The target is a HIRAN domain-containing protein, possibly represented here by a single domain. The site in question is a surface of strands and loops that mixes charged side chains with nonpolar patches, and the binder is a nanobody with three variable loops, CDR1 to CDR3.

Target sequence: MSQMRTYIVGSVHHKGAREAIADLRTDEVLTLRREPHNQYDRNAVAVYDACGQMLGYIPRQDAPAVAKVLDLKLPAVAKCRAKGTTSVEINWETKQYEQQP

Starting nanobody: QVQLQESGGGSVQAGGSLRLSCVASGSALRILVMDWYRQAPGKQRELVAGIFALGRTMYGDFVKGRFTISRDNAKNTVYLQMDSLKPEDTAVYYCAAIALDLSGLQVTYWGHGTQVTVSS

Backbone model:
């Protein structure tokens, strides 16, 4: 199991994001979505809360590593690291599967 | 493991309509999002629409109100209603699910795809 500590950026551009972040609980599961065709960053990874509210993106300096995990289809989980904050912990499996897509 | 089965593809004239269905089965701790993607020959796969467990939806910019995603939670089924179809909508359409597996890790599962062909 590999780990990265990162954060959510760009929340000001998404209506409702600040309020949703304020309501996050420690260890709350967040949904990561790849946007490989994002016109600003081919490594873009969007972050959503459990209700489907867009919270923002993984920052450009961390996005390449997270995008690689998602593009290799490695099982991963993102969680709020500290209640009410943009702090995120991402964990993923580093083991190879017998049959990878 | 989550298995996804698409149906409802086929051939239609421009301006016509199709309704795609995707049934999810198998075991997961929780399905977070169900999506429709499409891929035309020689092009990259692109998001058409997505729907979260609580019903919030999202659409690719090219949809422009022509398609509607919906779900029936009792049947673990997601639908894509496609209206005002154009030849450029011709593609293989894939159902996908972002789910937490039984170990609590996010995994994306894919269906086998269904062909949609729109003739002028």
């Amino acid at each position: 199991m590999s780990q990265m500590r990162t954060y959510i950026v760009g929340s000001v551009h998404h209506k409702g994001a600040r309020e949703a972040i304020a309501d996050l609980r420690t260890d709350e599961v967040l949904t990561l979505r790849r946007e490989p065709h994002n016109q600003y960053d081919r490594n873009a990874v969007a972050v959503y809360d459990a209700c489907g509210q867009m919270l923002g993106y993984i920052p450009r300096q961390d996005a390449p590593a997270v995008a690689k995990v998602l593009d290799l289809k490695l099982p991963a989980v993102a969680k709020c690291r500290a209640k009410g904050t943009t702090s995120v912990e991402i964990n993923w499996e580093t083991k190879q599967y017998e049959q990878q897509p | 493991q989550v298995q996804l089965q698409e149906s409802g593809g086929g051939s239609v004239q421009a301006g016509g309509s199709l309704r795609l269905s995707c049934v999810a089965s198998g075991s997961a701790l929780r399905i977070l999002v169900m999506d429709w993607y499409r891929q035309a020959p020689g092009k990259q796969r692109e998001l058409v629409a997505g729907i979260f467990a609580l019903g919030r939806t999202m659409y690719g910019d090219f949809v422009k109100g022509r398609f509607t995603i919906s779900r029936d939670n009792a049947k673990n089924t997601v639908y894509l209603q496609m209206d005002s179809l154009k030849p450029e909508d011709t593609a293989v359409y894939y159902c996908a699910a972002i789910a937490l597996d039984l170990s609590g890790l996010q995994v994306t599962y894919w269906g086998h795809g269904t062909q949609v062909t729109v003739s002028s």

All structures and outcomes here come from prediction, and none has been measured in an experiment. Residues are numbered sequentially along each chain, not by an antibody scheme. Mutations are always in the nanobody, and each trial is compared with the parent sequence, the best design up to that point.

The first trial is p.Asp35Trp/p.Ile98Trp. Asp35 in CDR1 forms a salt bridge with target Arg33, and Ile98 in CDR3 rests against the same arginine. The pair is strongly disfavored by the calculation, which finds no reliable placement for the nanobody. Losing the charge pair and crowding the arginine with bulky rings are both plausible causes.

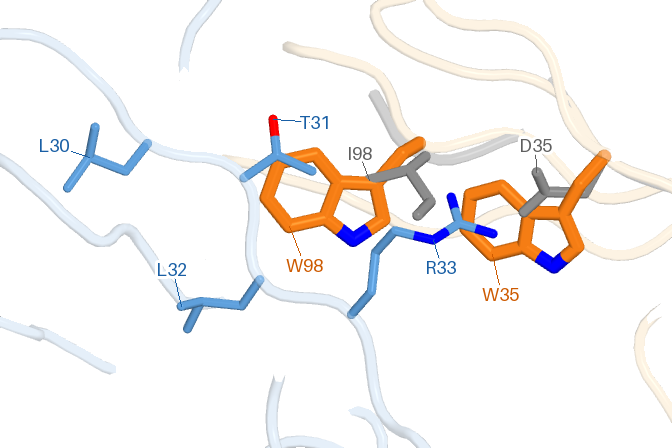
The p.Asp35Trp/p.Ile98Trp variant laid onto the parent pose near target Thr31 and Arg33, with old side chains gray, new ones orange and target residues blue. Throughout, dashed lines are the polar contacts of just the one model drawn; only those that persist from model to model count as bonds in the text.

Next, p.Leu29Ala/p.Ser103Arg changes a CDR1 and a CDR3 residue, neither in steady contact with the target. The calculation favors this variant, and it becomes the parent sequence. Ala29 still makes no steady contact, while Arg103 forms a salt bridge with target Glu93. That charge pair is the likelier source of the gain, though it is not tested alone.

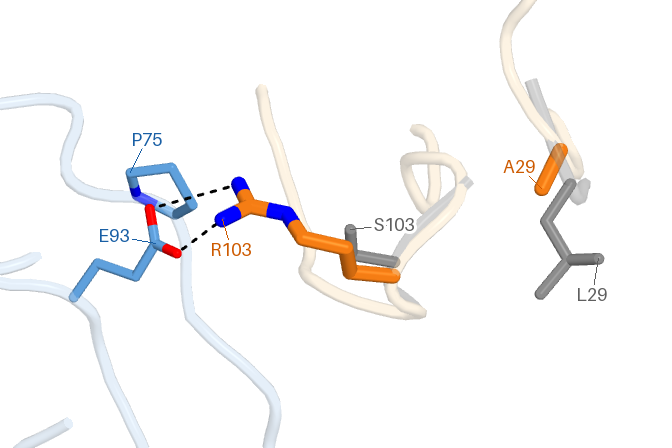
The site of p.Leu29Ala/p.Ser103Arg, with target Pro75 and Glu93.

In p.Val33Ile/p.Met58Ile, the original CDR1 valine grazes target Thr31 and Arg33, and the CDR2 methionine lies against target Tyr48. The result is strongly disfavored. Ile33 sits closer against its neighbors, but Ile58 only brushes target Arg33 and Tyr48, and nanobody Ile98 loses contact with that arginine. A side chain branched near the backbone may suit position 58 poorly, although either mutation could be responsible.

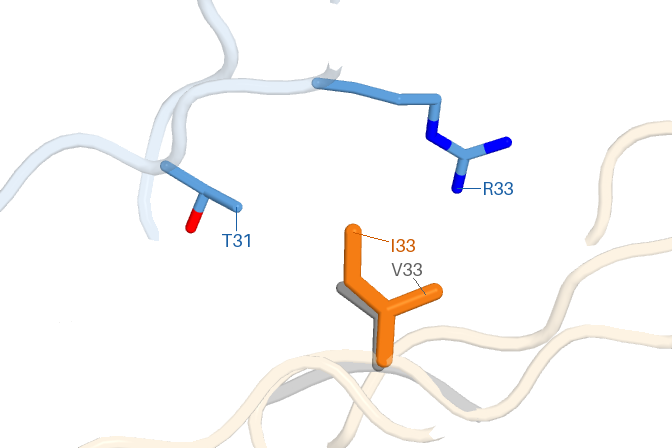
A view of p.Val33Ile beside target Thr31 and Arg33.

The trial p.Phe52Asn/p.Met58Thr/p.Ile98Asn/p.Arg103Tyr spans CDR2 and CDR3. Phe52 covers target Tyr48 and Gly52, Met58 meets target Tyr48, Ile98 touches target Thr31 and Arg33, and Arg103 pairs with target Glu93. It is heavily disfavored, and the docking becomes uncertain. Trading nonpolar side chains for small polar ones while removing a salt bridge probably takes away too much support.

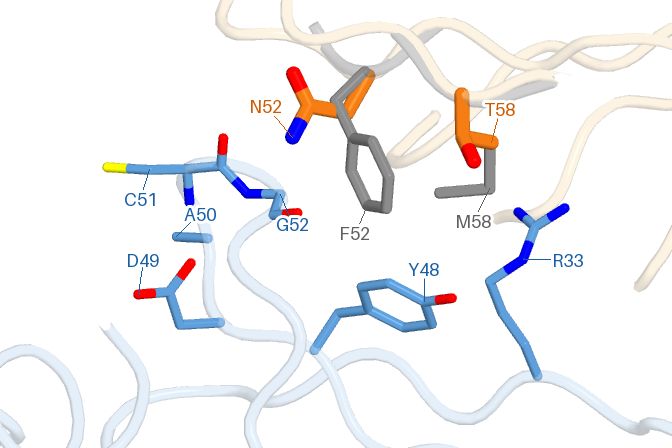
The p.Phe52Asn and p.Met58Thr mutations laid onto the parent pose, near target Arg33, Tyr48 and Gly52.

With p.Phe52Leu/p.Arg103Leu/p.Gly104Leu/p.Leu105Val, Phe52 and Arg103 change again. So do Gly104, which skims target Val77, and Leu105, which nestles among target Met1, Pro75, Ala76 and Val77. The calculation strongly disfavors the set and cannot settle on a complex. The new residues are all hydrophobic, so nonpolar character alone does not seem to replace the original shapes and charge.

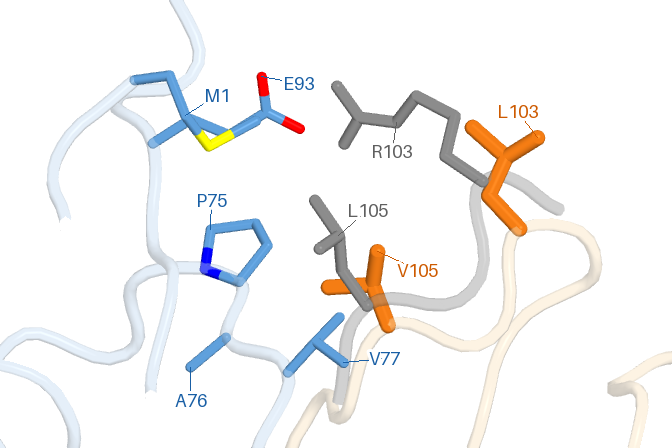
The site of p.Arg103Leu and p.Leu105Val, with target Met1, Pro75, Val77 and Glu93.

The pair p.Phe52Ser/p.Leu105Phe alters the ring over target Tyr48 and the leucine beside target Pro75. This variant is strongly disfavored. Ser52 touches target Cys51 and hydrogen-bonds to its backbone, but leaves Tyr48. Phe105 keeps the leucine's partners and adds target Glu93, while nanobody Val107 slips off target Pro75. The new contacts apparently do not make up for those lost.

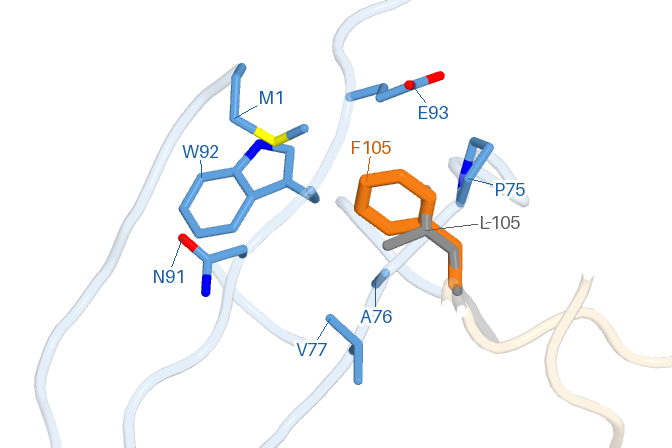
A view of p.Leu105Phe among target Met1, Pro75, Val77 and Glu93.

In p.Asp35Asn/p.Arg56Asn, the residues replaced are the partner of target Arg33 and a CDR2 arginine that lies along target Gly52 and Gln53, hydrogen-bonding to both. The calculation disfavors the change by a wide margin. The nanobody docks differently, with Asn35 just reaching target Val77 and Asn56 meeting target Met1 and hydrogen-bonding to Glu93. One or both charged side chains probably help set the original orientation.

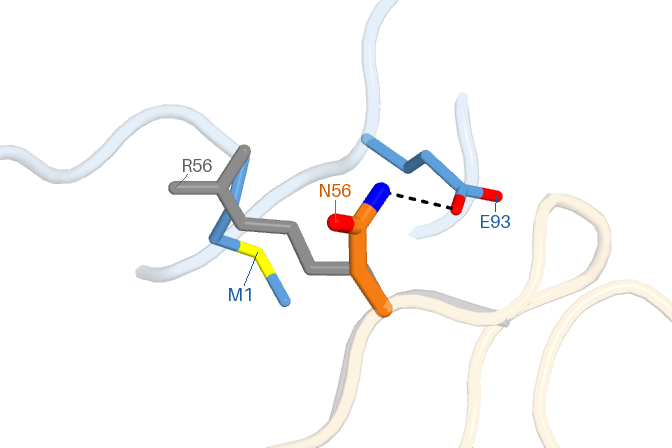
The p.Arg56Asn mutation near target Met1 and Glu93, with the parent nanobody laid onto the new pose.

The combination p.Asp35Gln/p.Phe52His/p.Leu105Tyr/p.Val107Leu revisits the contacts with target Arg33, Tyr48 and the patch around Pro75, which Val107 also touches. It is strongly disfavored, and no dependable pose emerges. Glutamine lacks the aspartate's charge, and the other replacements alter polarity or size at close contacts, so the cause cannot be singled out.

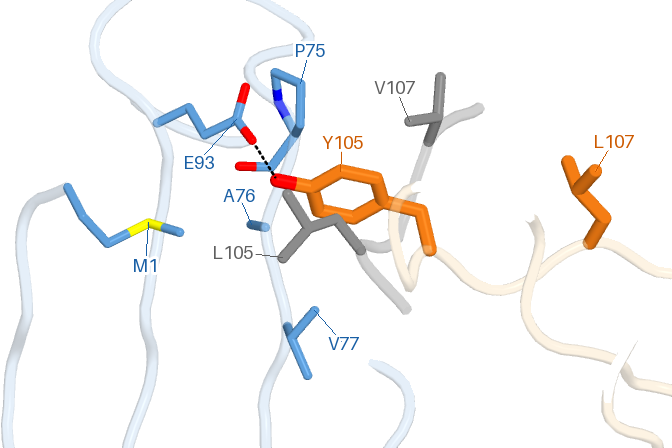
The site of p.Leu105Tyr and p.Val107Leu, with target Met1, Pro75 and Val77.

Next comes p.Leu54Asp/p.Gln106Glu. Leu54 in CDR2 leans on target Cys51, while Gln106 in CDR3 hydrogen-bonds to the backbone of target Leu32 and pairs its own backbone with target Ala76. The calculation strongly disfavors this variant and leaves its position unresolved. Glutamate cannot donate a hydrogen bond as the glutamine amide can, and either new negative charge may be costly to bury.

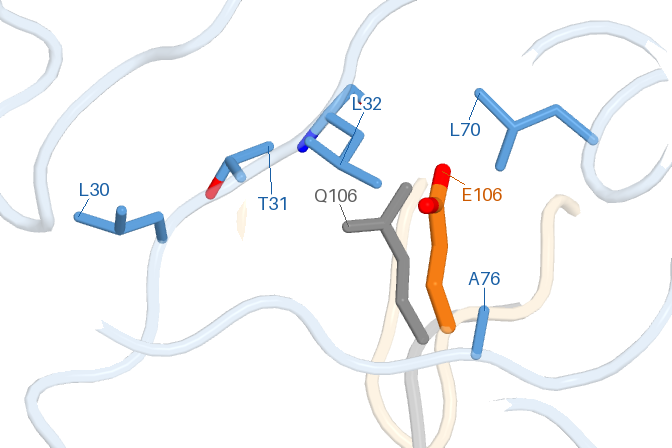
The p.Gln106Glu mutation laid onto the parent pose, near target Leu32 and Ala76.

The trial p.Phe52Leu/p.Leu105Phe swaps the residue types that meet target Tyr48 and the Pro75 patch. It is heavily disfavored. Leu52 keeps target Gly52 but misses Tyr48, and Phe105 retains the leucine's partners. Nanobody Leu47 and Gln106 gain packing against target Arg33 and Leu32, respectively, while nanobody Leu100 leaves target Val29. Lost aromatic contact at 52 and excess bulk at 105 both remain possible explanations.

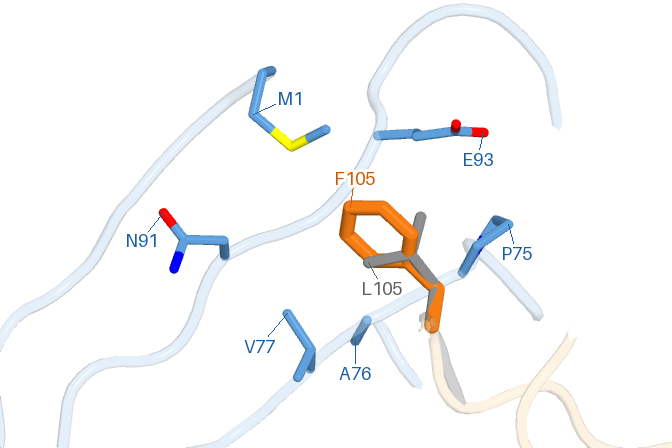
A view of p.Leu105Phe with target Met1, Pro75, Ala76 and Val77.

On its own, p.Gly104Pro replaces the CDR3 glycine that makes glancing contact with target Val77. The mutation is disfavored. Proline touches the valine just as lightly, so the contacts offer no explanation. The loop may need backbone angles that glycine allows and proline forbids.

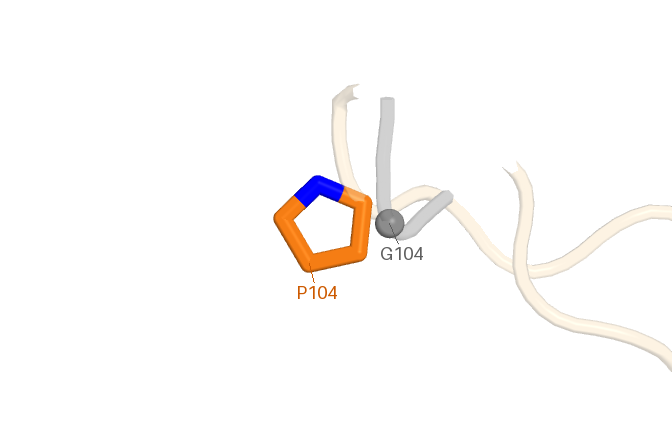
The p.Gly104Pro mutation, with no target residue close enough to be drawn.

The mutation p.Arg56Ile replaces the side chain that hydrogen-bonds to target Gln53 and the Gly52 backbone. The calculation disfavors it. Isoleucine sits against target Cys51 and Gly52 but makes no hydrogen bonds, which suggests that this loop is better served by a long polar side chain.

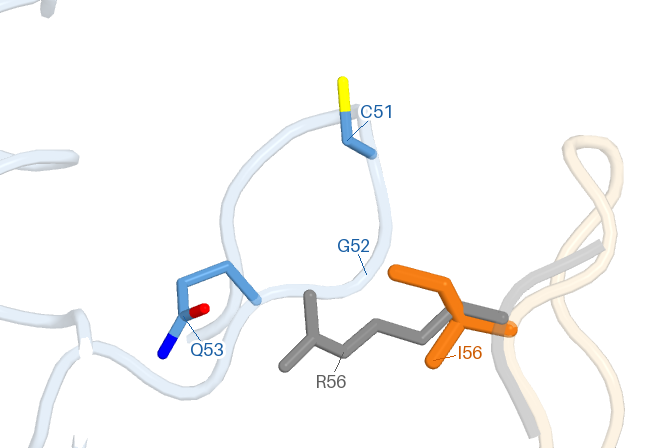
A view of p.Arg56Ile beside target Cys51, Gly52 and Gln53.

With p.Val107Ile, a methylene group is added to the CDR3 residue resting on target Pro75. This change is disfavored. Isoleucine meets the same proline and gains no partner, so the contacts leave the result unexplained.

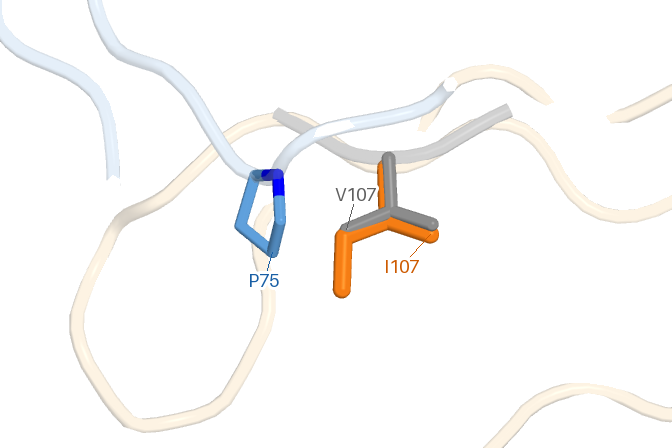
The p.Val107Ile mutation next to target Pro75.

In p.Leu32Ser/p.Val33Phe/p.Arg56Leu/p.Arg103Asn, the CDR1 residues Leu32 and Val33 start out grazing target Thr31, and Val33 also target Arg33. The arginines engage target Gly52, Gln53 and Glu93. The calculation disfavors the variant, and the pose shifts. Phe33 spreads over target Thr31, Arg33 and Tyr48, but Ser32, Leu56 and Asn103 make only light contacts. Nanobody Phe52 leaves target Tyr48, and framework Tyr37 and Leu47 replace Gln44 against target His37. The added packing probably fails to offset the arginines' lost polar bonds.

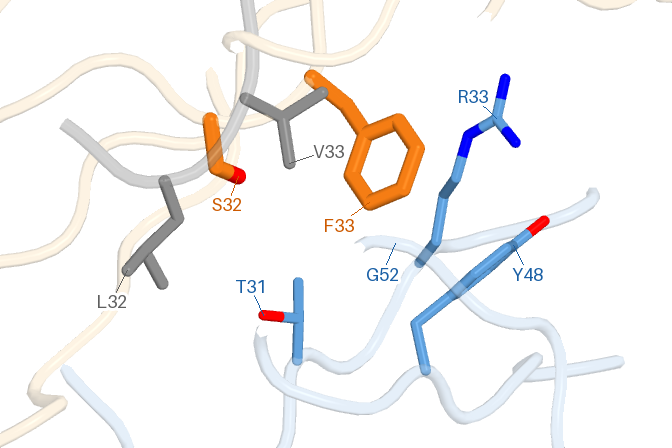
The site of p.Leu32Ser and p.Val33Phe, with target Thr31, Arg33 and Tyr48.

The single mutation p.Leu32Arg changes the CDR1 leucine that just reaches target Thr31. It is favored by the calculation and joins the parent sequence. Arg32 lies along target Val29 and hydrogen-bonds to its backbone and to Thr31. The likely benefit is a flexible side chain with a hydrogen-donating tip, able to engage polar groups that leucine cannot.

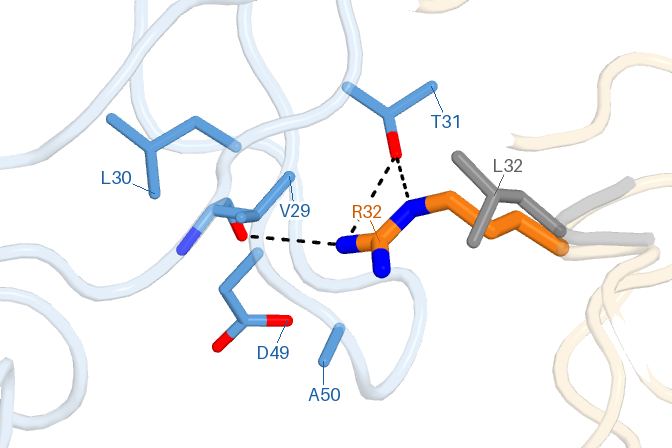
A view of p.Leu32Arg beside target Val29 and Thr31.

The trial p.Met34Leu/p.Leu54Lys/p.Met58Leu/p.Asp101Asn touches every CDR. Met34 has no steady target contact, Leu54 meets target Cys51, Met58 now lies against target Arg33 and Tyr48, and Asp101 skims target Pro75. The calculation favors the set, which is carried forward whole. Lys54 keeps the cysteine contact, Leu58 keeps only the tyrosine, and Leu34 and Asn101 behave like their predecessors. Nanobody Leu105 gains target Glu93, while Ile98 loses target Arg33. These modest shifts do not reveal which mutation helps.

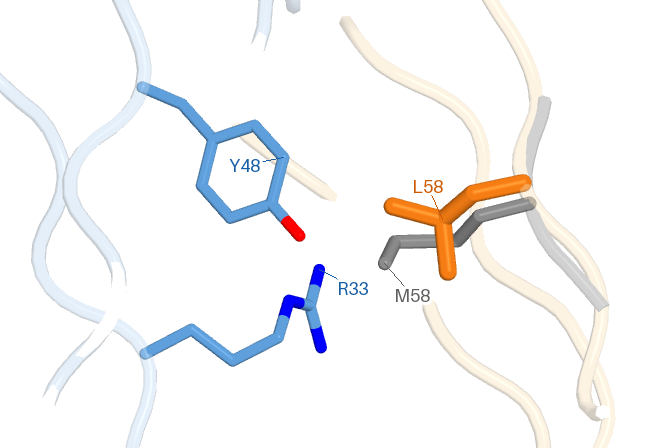
The p.Met58Leu mutation near target Arg33 and Tyr48.

In p.Ile98Thr, a smaller, polar side chain replaces the isoleucine resting on target Thr31. The change is disfavored. Thr98 makes no steady contact, nanobody Leu100 leaves target Val29, and nanobody Gln106 moves its hydrogen bond from the backbone of target Leu32 to that of Leu30. Isoleucine probably helps seat CDR3 as a whole.

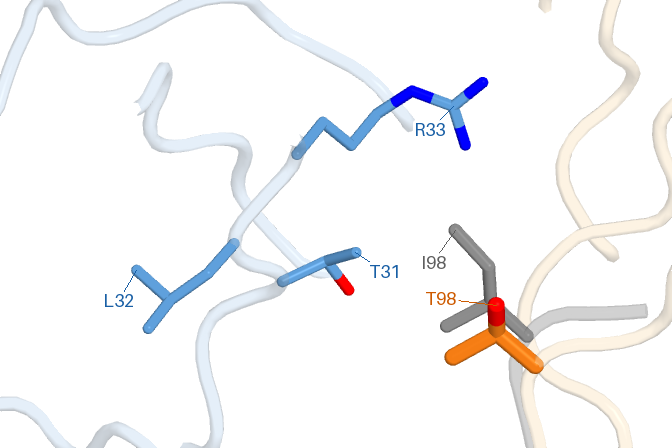
A view of p.Ile98Thr with target Thr31, Leu32 and Arg33.

The best design overall carries p.Leu29Ala/p.Leu32Arg/p.Met34Leu/p.Leu54Lys/p.Met58Leu/p.Asp101Asn/p.Ser103Arg. The calculation strongly favors it over the starting nanobody and predicts its interface with confidence.

Final nanobody: QVQLQESGGGSVQAGGSLRLSCVASGSAARIRVLDWYRQAPGKQRELVAGIFAKGRTLYGDFVKGRFTISRDNAKNTVYLQMDSLKPEDTAVYYCAAIALNLRGLQVTYWGHGTQVTVSS

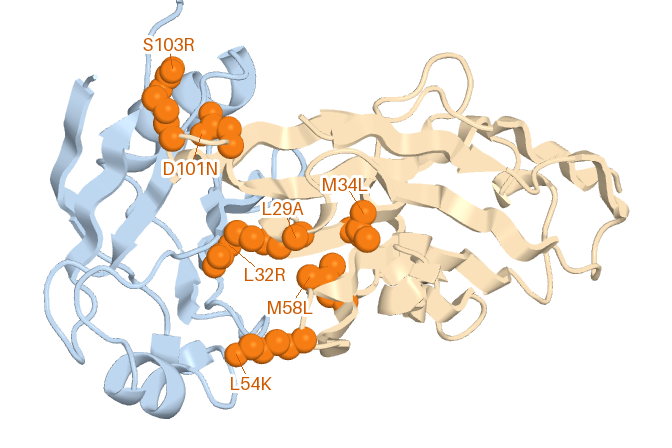
The whole final complex, with the target pale blue, the nanobody pale orange and side chains that differ from the start as orange spheres.

For this target, the predictions favor nonpolar contacts supported by well-placed polar ones. Nanobody Asp35 and Arg103 supply opposite charges to target Arg33 and Glu93. Long hydrogen-bonding side chains suit positions 32 and 56, where arginines reach target Val29 and Thr31, and target Gln53, respectively. Gln106 bonds to the target backbone, and framework Gln44 and Arg45, never mutated, hold target His37.

The preferred packing places nanobody Phe52 and Leu58 against target Tyr48, Ile98 on target Thr31, and Leu105 and Val107 around target Pro75. The evidence is clearest for the single mutations, which argue for arginine at 32 and against isoleucine at 56 or 107, threonine at 98 and proline at 104. The combined mutations suggest, less directly, avoiding the loss of either salt bridge, replacement of Phe52, aromatic rings at 105 and new acids at 54 or 106.